Q: What surface does this binder cover?

A: It covers a largely hydrophobic patch of strands and neighbouring loops on the NPC intracellular cholesterol transporter 2-like protein of Lineus longissimus. The 63-residue minibinder meets it with two helices. All structures and binding outcomes here are computed, not measured.

Q: The target sequence is: MKALIPVLLALVAFDSGMSTPFMDCGSQAGKVESVDIATPGGRQGFLVRGEKATLTVVFTSYSQSKTAVGILKGNVSVWVLFTLSNPDACTQGVTCPMSKGTRYTFKTSVNIYQEYPPIRVEFQLQLKDDNYKDIICVRFPSEIM

The starting binder, our first baseline, is: MLSDEEKFQILQERTLDERFAYRDKYRKGEITKEELEEFDEKIEKLFDAPLIAFLKKLAEKKQ

Predicted structure:
């Protein structure tokens, strides 16, 4: 009597060691390719208080919007807004009006105040088009230390 | 009666709307770059202080 090992599709999925994980949250006219957030004294996704974090998002646009405005939220048991130093992507690496199928790098910053407590936060970045619709929506984890 | 959390979220939404409106004025040429930068600096000070206070309260409740 032999035990049969089920040969159900137990594929071992190997992640290739890509950058910080992120999730789509409702992109309607773009595809996010990468997200990076870091402070000078930290590493990707680990933010040192008292510093300005650089947020870099690489995405392909399918929109021809004349505007692209960023909104940063963080979940810390409730959703709260964080102030981007410059929310206008059209002055921060995105050429506006956008071209369909073009890859852009949106680079902005957010203050990680010394007075913040150490917390885990799930960030959400949206870029809004001319009609306040999401070009992209992306969520990614971070920790303020 | 609104909770402290609800009051804070209303403040955040009003401040966000005001920031977008002010940047739209800049795009239309109704204010200068210097006026926009002054507004942005004011917003960081006024908007971020309530956020700091809210996060501190939240951390105290969690230990």
């Amino acid at each position: 009597m032999k035990a049969l090992i089920p040969v159900l599709l137990a594929l071992v999925a190997f992640d290739s060691g890509m950058s910080t994980p992120f999730m789509d949250c409702g992109s309607q006219a773009g595809k996010v390719e990468s997200v990076d957030i870091a402070t000078p004294g930290g590493r990707q996704g680990f933010l040192v208080r008292g510093e300005k974090a650089t947020l870099t998002v690489v995405f392909t646009s399918y929109s021809q919007s004349k505007t692209a405005v960023g909104i940063l939220k963080g979940n810390v048991s409730v959703w709260v807004l964080f102030t981007l130093s410059n929310p206008d992507a059209c002055t921060q690496g995105v050429t506006c009006p956008m071209s369909k199928g073009t890859r852009y790098t949106f680079k902005t910053s957010v203050n990680i105040y010394q007075e913040y407590p150490p917390i885990r936060v799930e960030f959400q970045l949206q870029l809004k088009d001319d009609n306040y619709k999401d070009i992209i929506c992306v969520r990614f984890p971070s920790e303020i230390m | 009666m609104l909770s402290d959390e609800e009051k804070f979220q209303i403040l955040q939404e009003r401040t966000l709307d005001e920031r977008f409106a002010y940047r739209d004025k800049y795009r239309k040429g109704e204010i200068t770059k210097e006026e926009l930068e002054e507004f942005d600096e004011k917003i960081e000070k006024l908007f971020d202080a309530p956020l700091i206070a809210f996060l501190k309260k939240l951390a105290e409740k969690k230990q």

On binder helix 2, Ile52 rests against the target's Tyr113, Glu115 and Tyr116. Is the I52W variant predicted to bind more tightly?

A: No, predicted binding is far weaker. No reliable bound arrangement emerges, perhaps because tryptophan is too bulky for this spot.

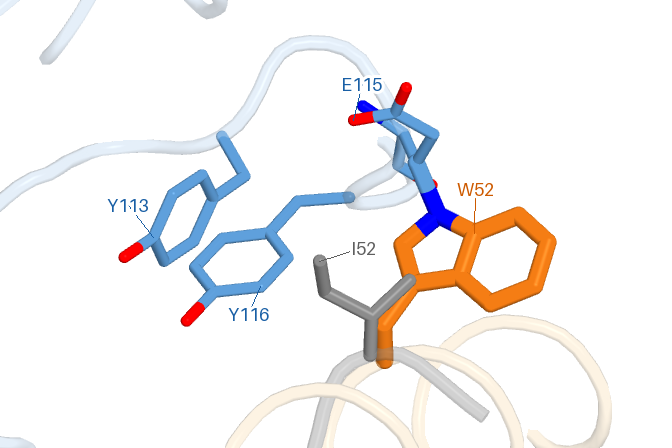
I52W is shown with the old side chain gray, the new one orange, and target residues Tyr113, Glu115 and Tyr116 blue. These views use one predicted model apiece and draw its polar contacts as dashes; only those that persist from model to model count as bonds in the text.

Q: Glu44, on binder helix 2, touches the target's Thr83 and hydrogen-bonds to its Asn111. Does E44M cost any binding?

A: No, predicted binding holds, and the baseline stays. Methionine lies against the target's Thr83 and Ser85, which may offset the lost hydrogen bond.

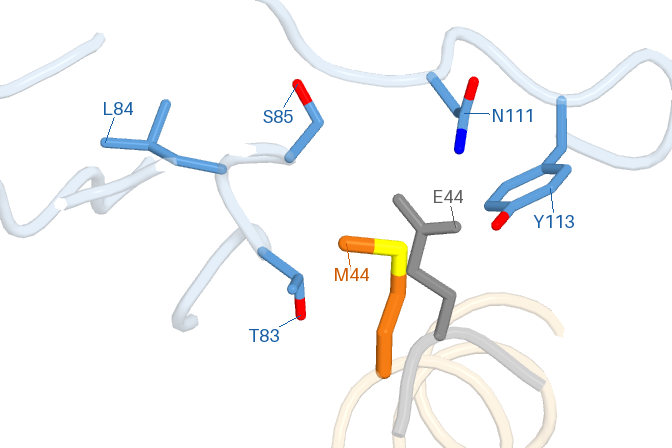
E44M is shown with target residues Thr83, Ser85 and Asn111.

Q: Back at the binder's Ile52, beside the target's Tyr113, Glu115 and Tyr116, does I52Y make a worse binder?

A: Yes, it is predicted to bind far worse, with no dependable placement on the target. Both aromatic replacements suggest that room here is limited.

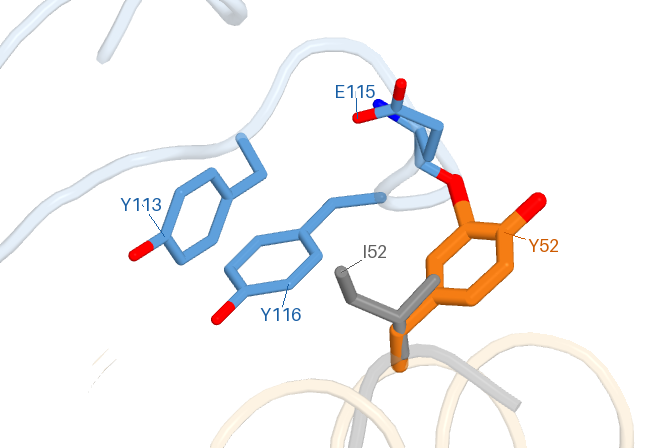
I52Y is shown with target residues Tyr113, Glu115 and Tyr116.

Q: Phe20 on binder helix 1 contacts the target's Val69, Ile71 and Tyr132, while Leu55 on helix 2 contacts the target's Val76, Phe82, Tyr116, Pro117 and Ile119. Does F20Y with L55A improve, impair or maintain binding?

A: It is predicted to impair binding severely, and no convincing complex forms. Alanine may leave a hydrophobic cavity, or tyrosine's hydroxyl may fit poorly, but neither mutation can be singled out.

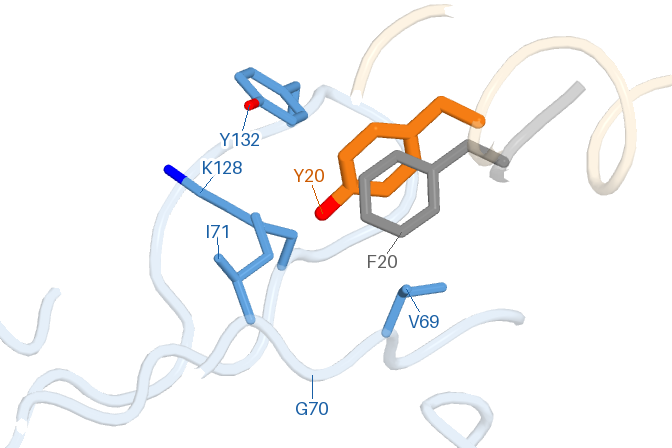
F20Y is shown with target residues Val69, Ile71 and Tyr132.

Q: Would E44K, replacing the binder glutamate that meets the target's Thr83 and Asn111, be a step backward?

A: No, it is a large predicted step forward and becomes the baseline. Lysine only grazes the target's Thr83, Ser85 and Asn111, so its contacts do not explain the gain. Elsewhere, the binder's Gln12 adds a hydrogen bond to the backbone of the target's Trp79. Since neutral methionine makes little difference, the positive charge may matter.

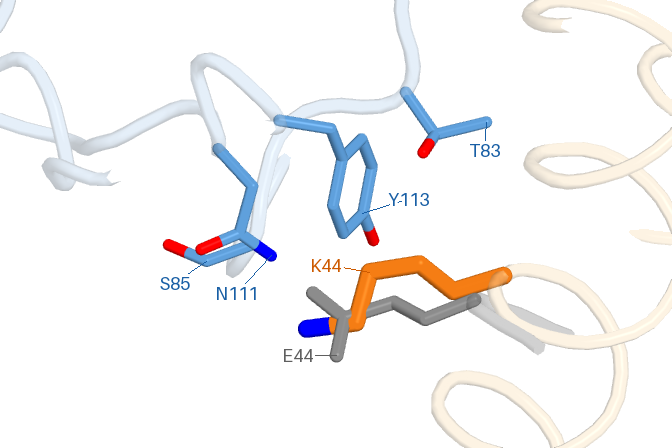
E44K is shown with target residues Thr83, Ser85 and Asn111.

Q: F20L removes the binder ring lying on the target's Val69, Ile71 and Tyr132. Is this variant a poorer binder than the new baseline?

A: Yes, it is predicted to be poorer. Leucine keeps only Val69 of those partners, probably because it cannot span the same surface.

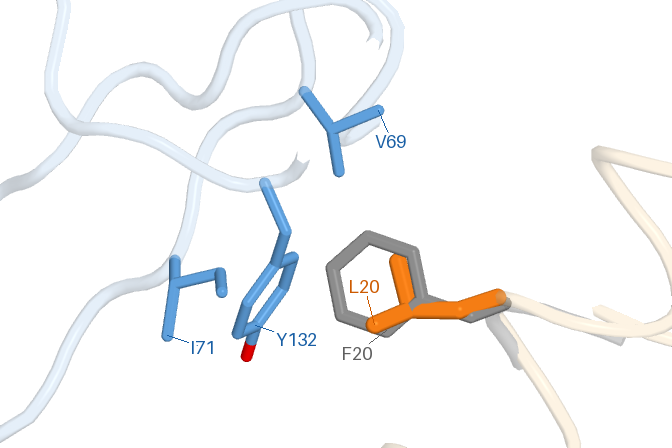
F20L is shown with target residues Val69, Ile71 and Tyr132.

Q: Does F20I, replacing that same ring, give tighter binding than the baseline?

A: No, computed binding is much weaker. Isoleucine merely brushes the target's Tyr132. It branches close to the backbone, which may suit this helical position even less than leucine's shape.

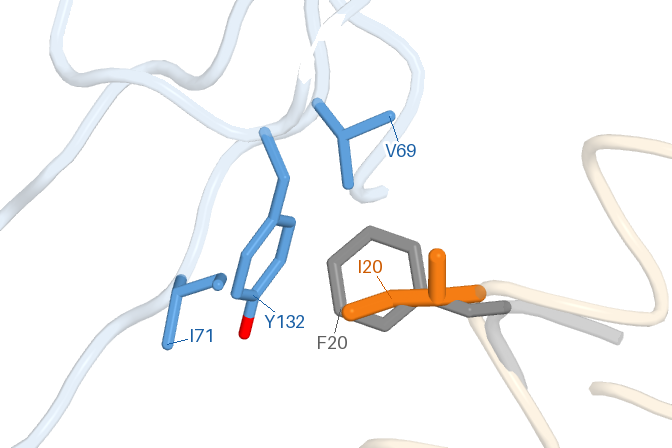
F20I is shown with target residues Val69, Ile71 and Tyr132.

Q: Phe8, early in binder helix 1, covers the target's Val80. Does F8Q cost anything?

A: Yes, some predicted binding is lost. Glutamine hardly reaches that valine, and a polar amide is probably a poor substitute for a ring against it.

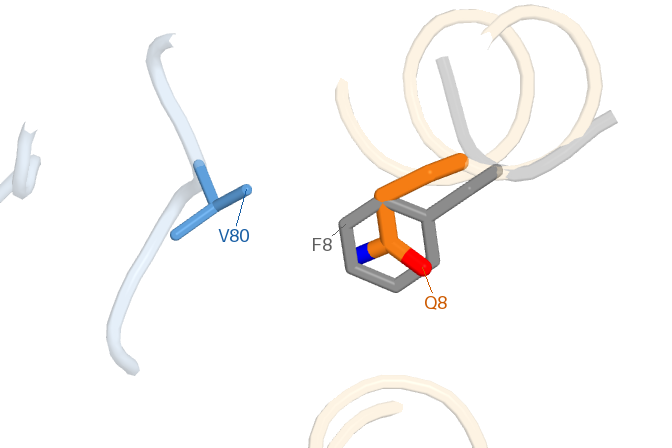
F8Q is shown with target residue Val80.

Q: Lys56 on binder helix 2 lies against the target's Glu115. Is the binder worse after K56P?

A: Yes, it is expected to bind worse. Proline meets the target's Pro117 instead, and the binder's Phe54 loses the target's Val78 and Val80. Proline may distort the helix, and it also removes a positive charge beside a glutamate.

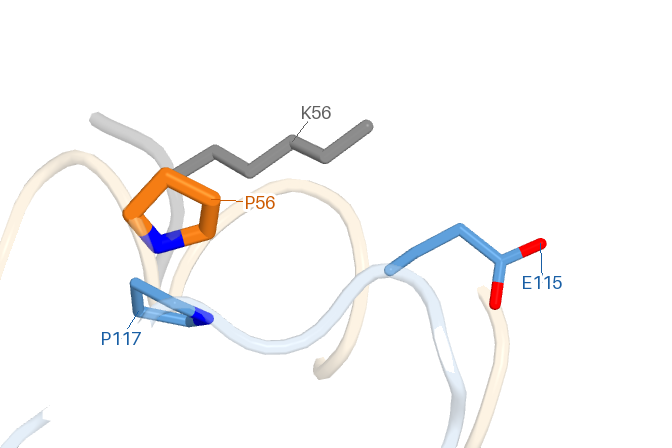
K56P is shown with target residues Glu115 and Pro117.

Q: Gln12 on binder helix 1 touches the target's Val80 and Leu81 and hydrogen-bonds to its backbone at Trp79 and Leu81. Should Q12I improve, impair or maintain binding?

A: It is predicted to impair binding. Isoleucine keeps the packing but loses both hydrogen bonds, suggesting that this strand's exposed backbone prefers a polar partner.

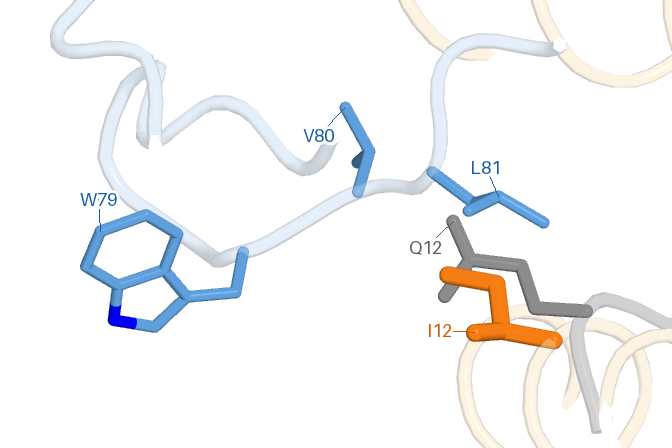
Q12I is shown with target residues Trp79, Val80 and Leu81.

Q: Phe54 on binder helix 2 sits over the target's Val78 and Val80. Would F54I be a step backward?

A: Yes, modelled binding worsens sharply. Isoleucine scarcely reaches Val80, and the binder's Phe8 and Gln12 lose that target residue too. The ring may hold together a cluster involving both helices, and a new salt bridge from the binder's Glu13 to the target's Lys73 apparently cannot compensate.

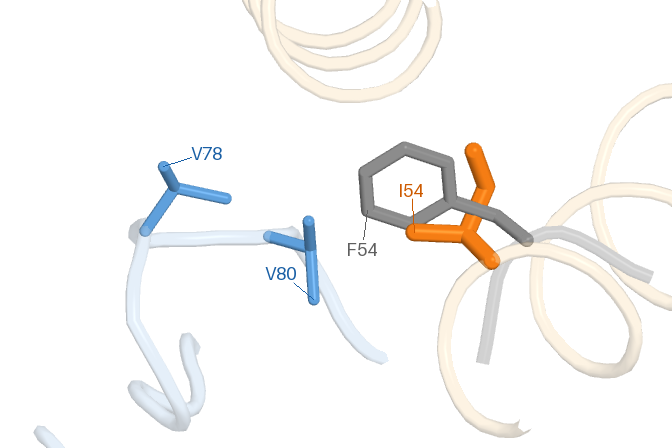
F54I is shown with target residues Val78 and Val80.

Q: In this baseline, the binder's Leu55 nestles against the target's Tyr116, Pro117 and Ile119. Is the L55W variant a poorer binder?

A: Yes, the prediction is poorer. Tryptophan gains the target's Val76 and Phe82 but loses Ile119, while the binder's Arg19, Phe47 and Leu51 also give up contacts. Its bulk may shift how the helices sit.

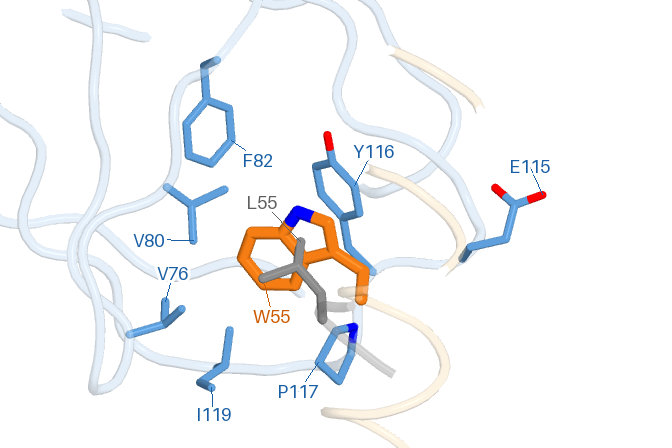
L55W is shown with target residues Val76, Phe82, Tyr116, Pro117 and Ile119.

Q: Q12S shortens the binder side chain that bonds to the target backbone at Trp79 and Leu81. Does this variant bind more tightly?

A: Yes, it is predicted to bind more tightly, and Q12S joins E44K in the baseline. Serine keeps the bond to the target's Leu81 and still touches Val80 and Leu81. The binder's Gln9 gains contact with the target's Val78, and its Phe20 and Asp24 add contacts with the target's Tyr132. A small polar residue may let the helix settle better while still satisfying the strand.

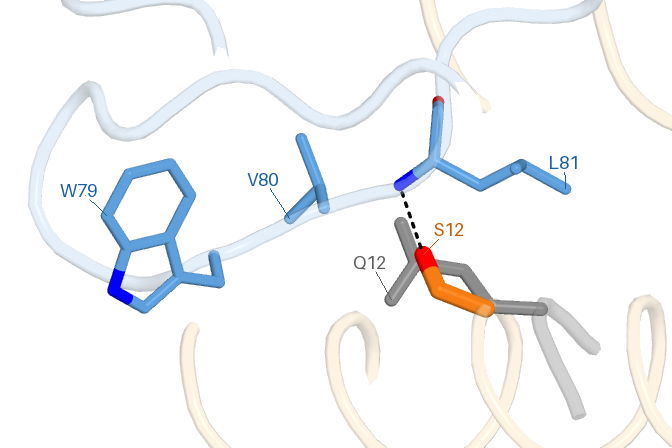
Q12S is shown with target residues Trp79, Val80 and Leu81.

Q: Phe47 on binder helix 2 leans on the target's Leu81 and Thr83. Is there a cost to F47Y?

A: No, computed binding is about level, so the baseline keeps phenylalanine. Tyrosine retains both contacts and hydrogen-bonds to the target's Leu81 backbone. Hydrogen bonds to the target's Tyr132 disappear elsewhere, possibly cancelling the benefit.

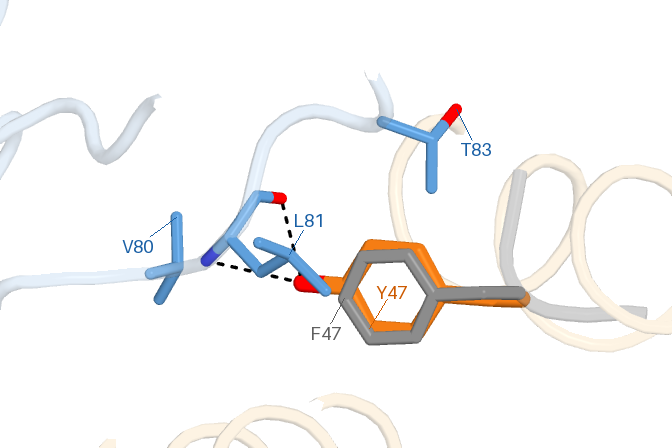
F47Y is shown with target residues Val80, Leu81 and Thr83.

Q: Asp40 on binder helix 2 lies just within reach of the target's Pro87. Is the binder worse after D40Y?

A: No, it is predicted to bind better, and the mutation is carried forward. Tyrosine settles against that proline, whose nonpolar ring probably suits an aromatic face better than a carboxylate.

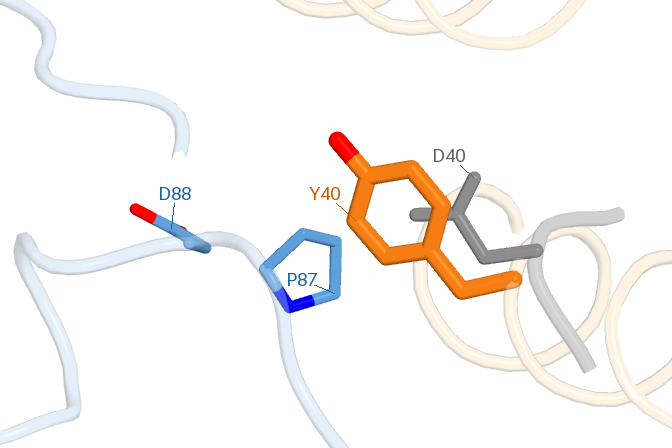
D40Y is shown with target residues Pro87 and Asp88.

Q: The binder's Phe20 now touches the target's Val69, Ile71, Lys128 and Tyr132, and its Phe47 touches the target's Leu81 and Thr83. Does F20N with F47Y improve, impair or maintain binding?

A: The pair is predicted to improve binding and enters the baseline. Asn20 touches and hydrogen-bonds to the target's Tyr132, while Tyr47 bonds to the target's Leu81 backbone. Asparagine's bond may compensate for the missing ring in a way leucine and isoleucine cannot. However, F47Y alone is neutral on a different baseline and F20N never appears alone, so the credit belongs to the pair.

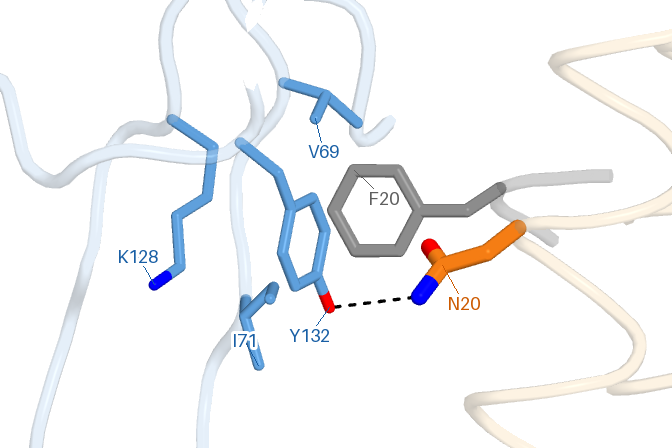
F20N is shown with target residues Val69, Ile71, Lys128 and Tyr132.

Q: Which design is best overall?

A: The one carrying Q12S, F20N, D40Y, E44K and F47Y. It has a confidently modelled interface and is predicted to bind far better than the start. Its sequence is: MLSDEEKFQILSERTLDERNAYRDKYRKGEITKEELEEFYEKIKKLYDAPLIAFLKKLAEKKQ

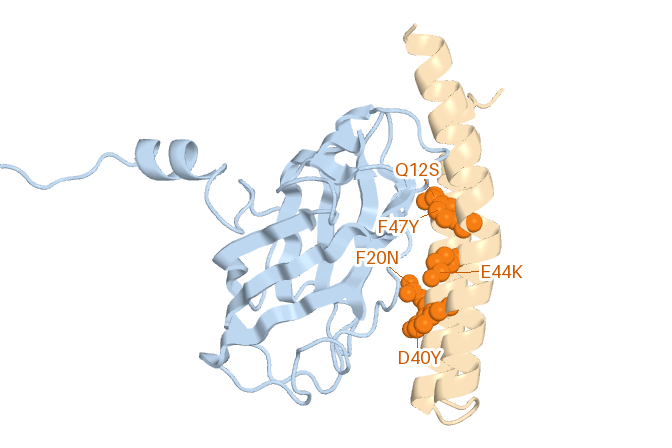
The final complex shows the target in pale blue and the binder in pale orange, with mutated side chains as orange spheres.

Q: What does this target want from a binder?

A: The predictions favor well-fitted hydrophobic side chains: the binder's Phe8 and Phe54 near the target's Val80, and its Ile52 and Leu55 against the target loop around Tyr116. Phe54 appears to matter, although its direct contact is absent from the final model. Tyrosine is favored at binder position 40, against the target's Pro87, and lysine at 44, for reasons that remain unclear.

They also favor hydrogen bonds alongside that packing, with a small serine at binder position 12 reaching the target's Leu81 backbone. The binder's Asn20 and Tyr47 are favored together, bonding to the target's Tyr132 and Leu81 respectively.

On the binder, the predictions argue against large aromatics at 52, tryptophan at 55, proline at 56, glutamine at 8, isoleucine at 12 or 54, leucine or isoleucine at 20, and F20Y combined with L55A.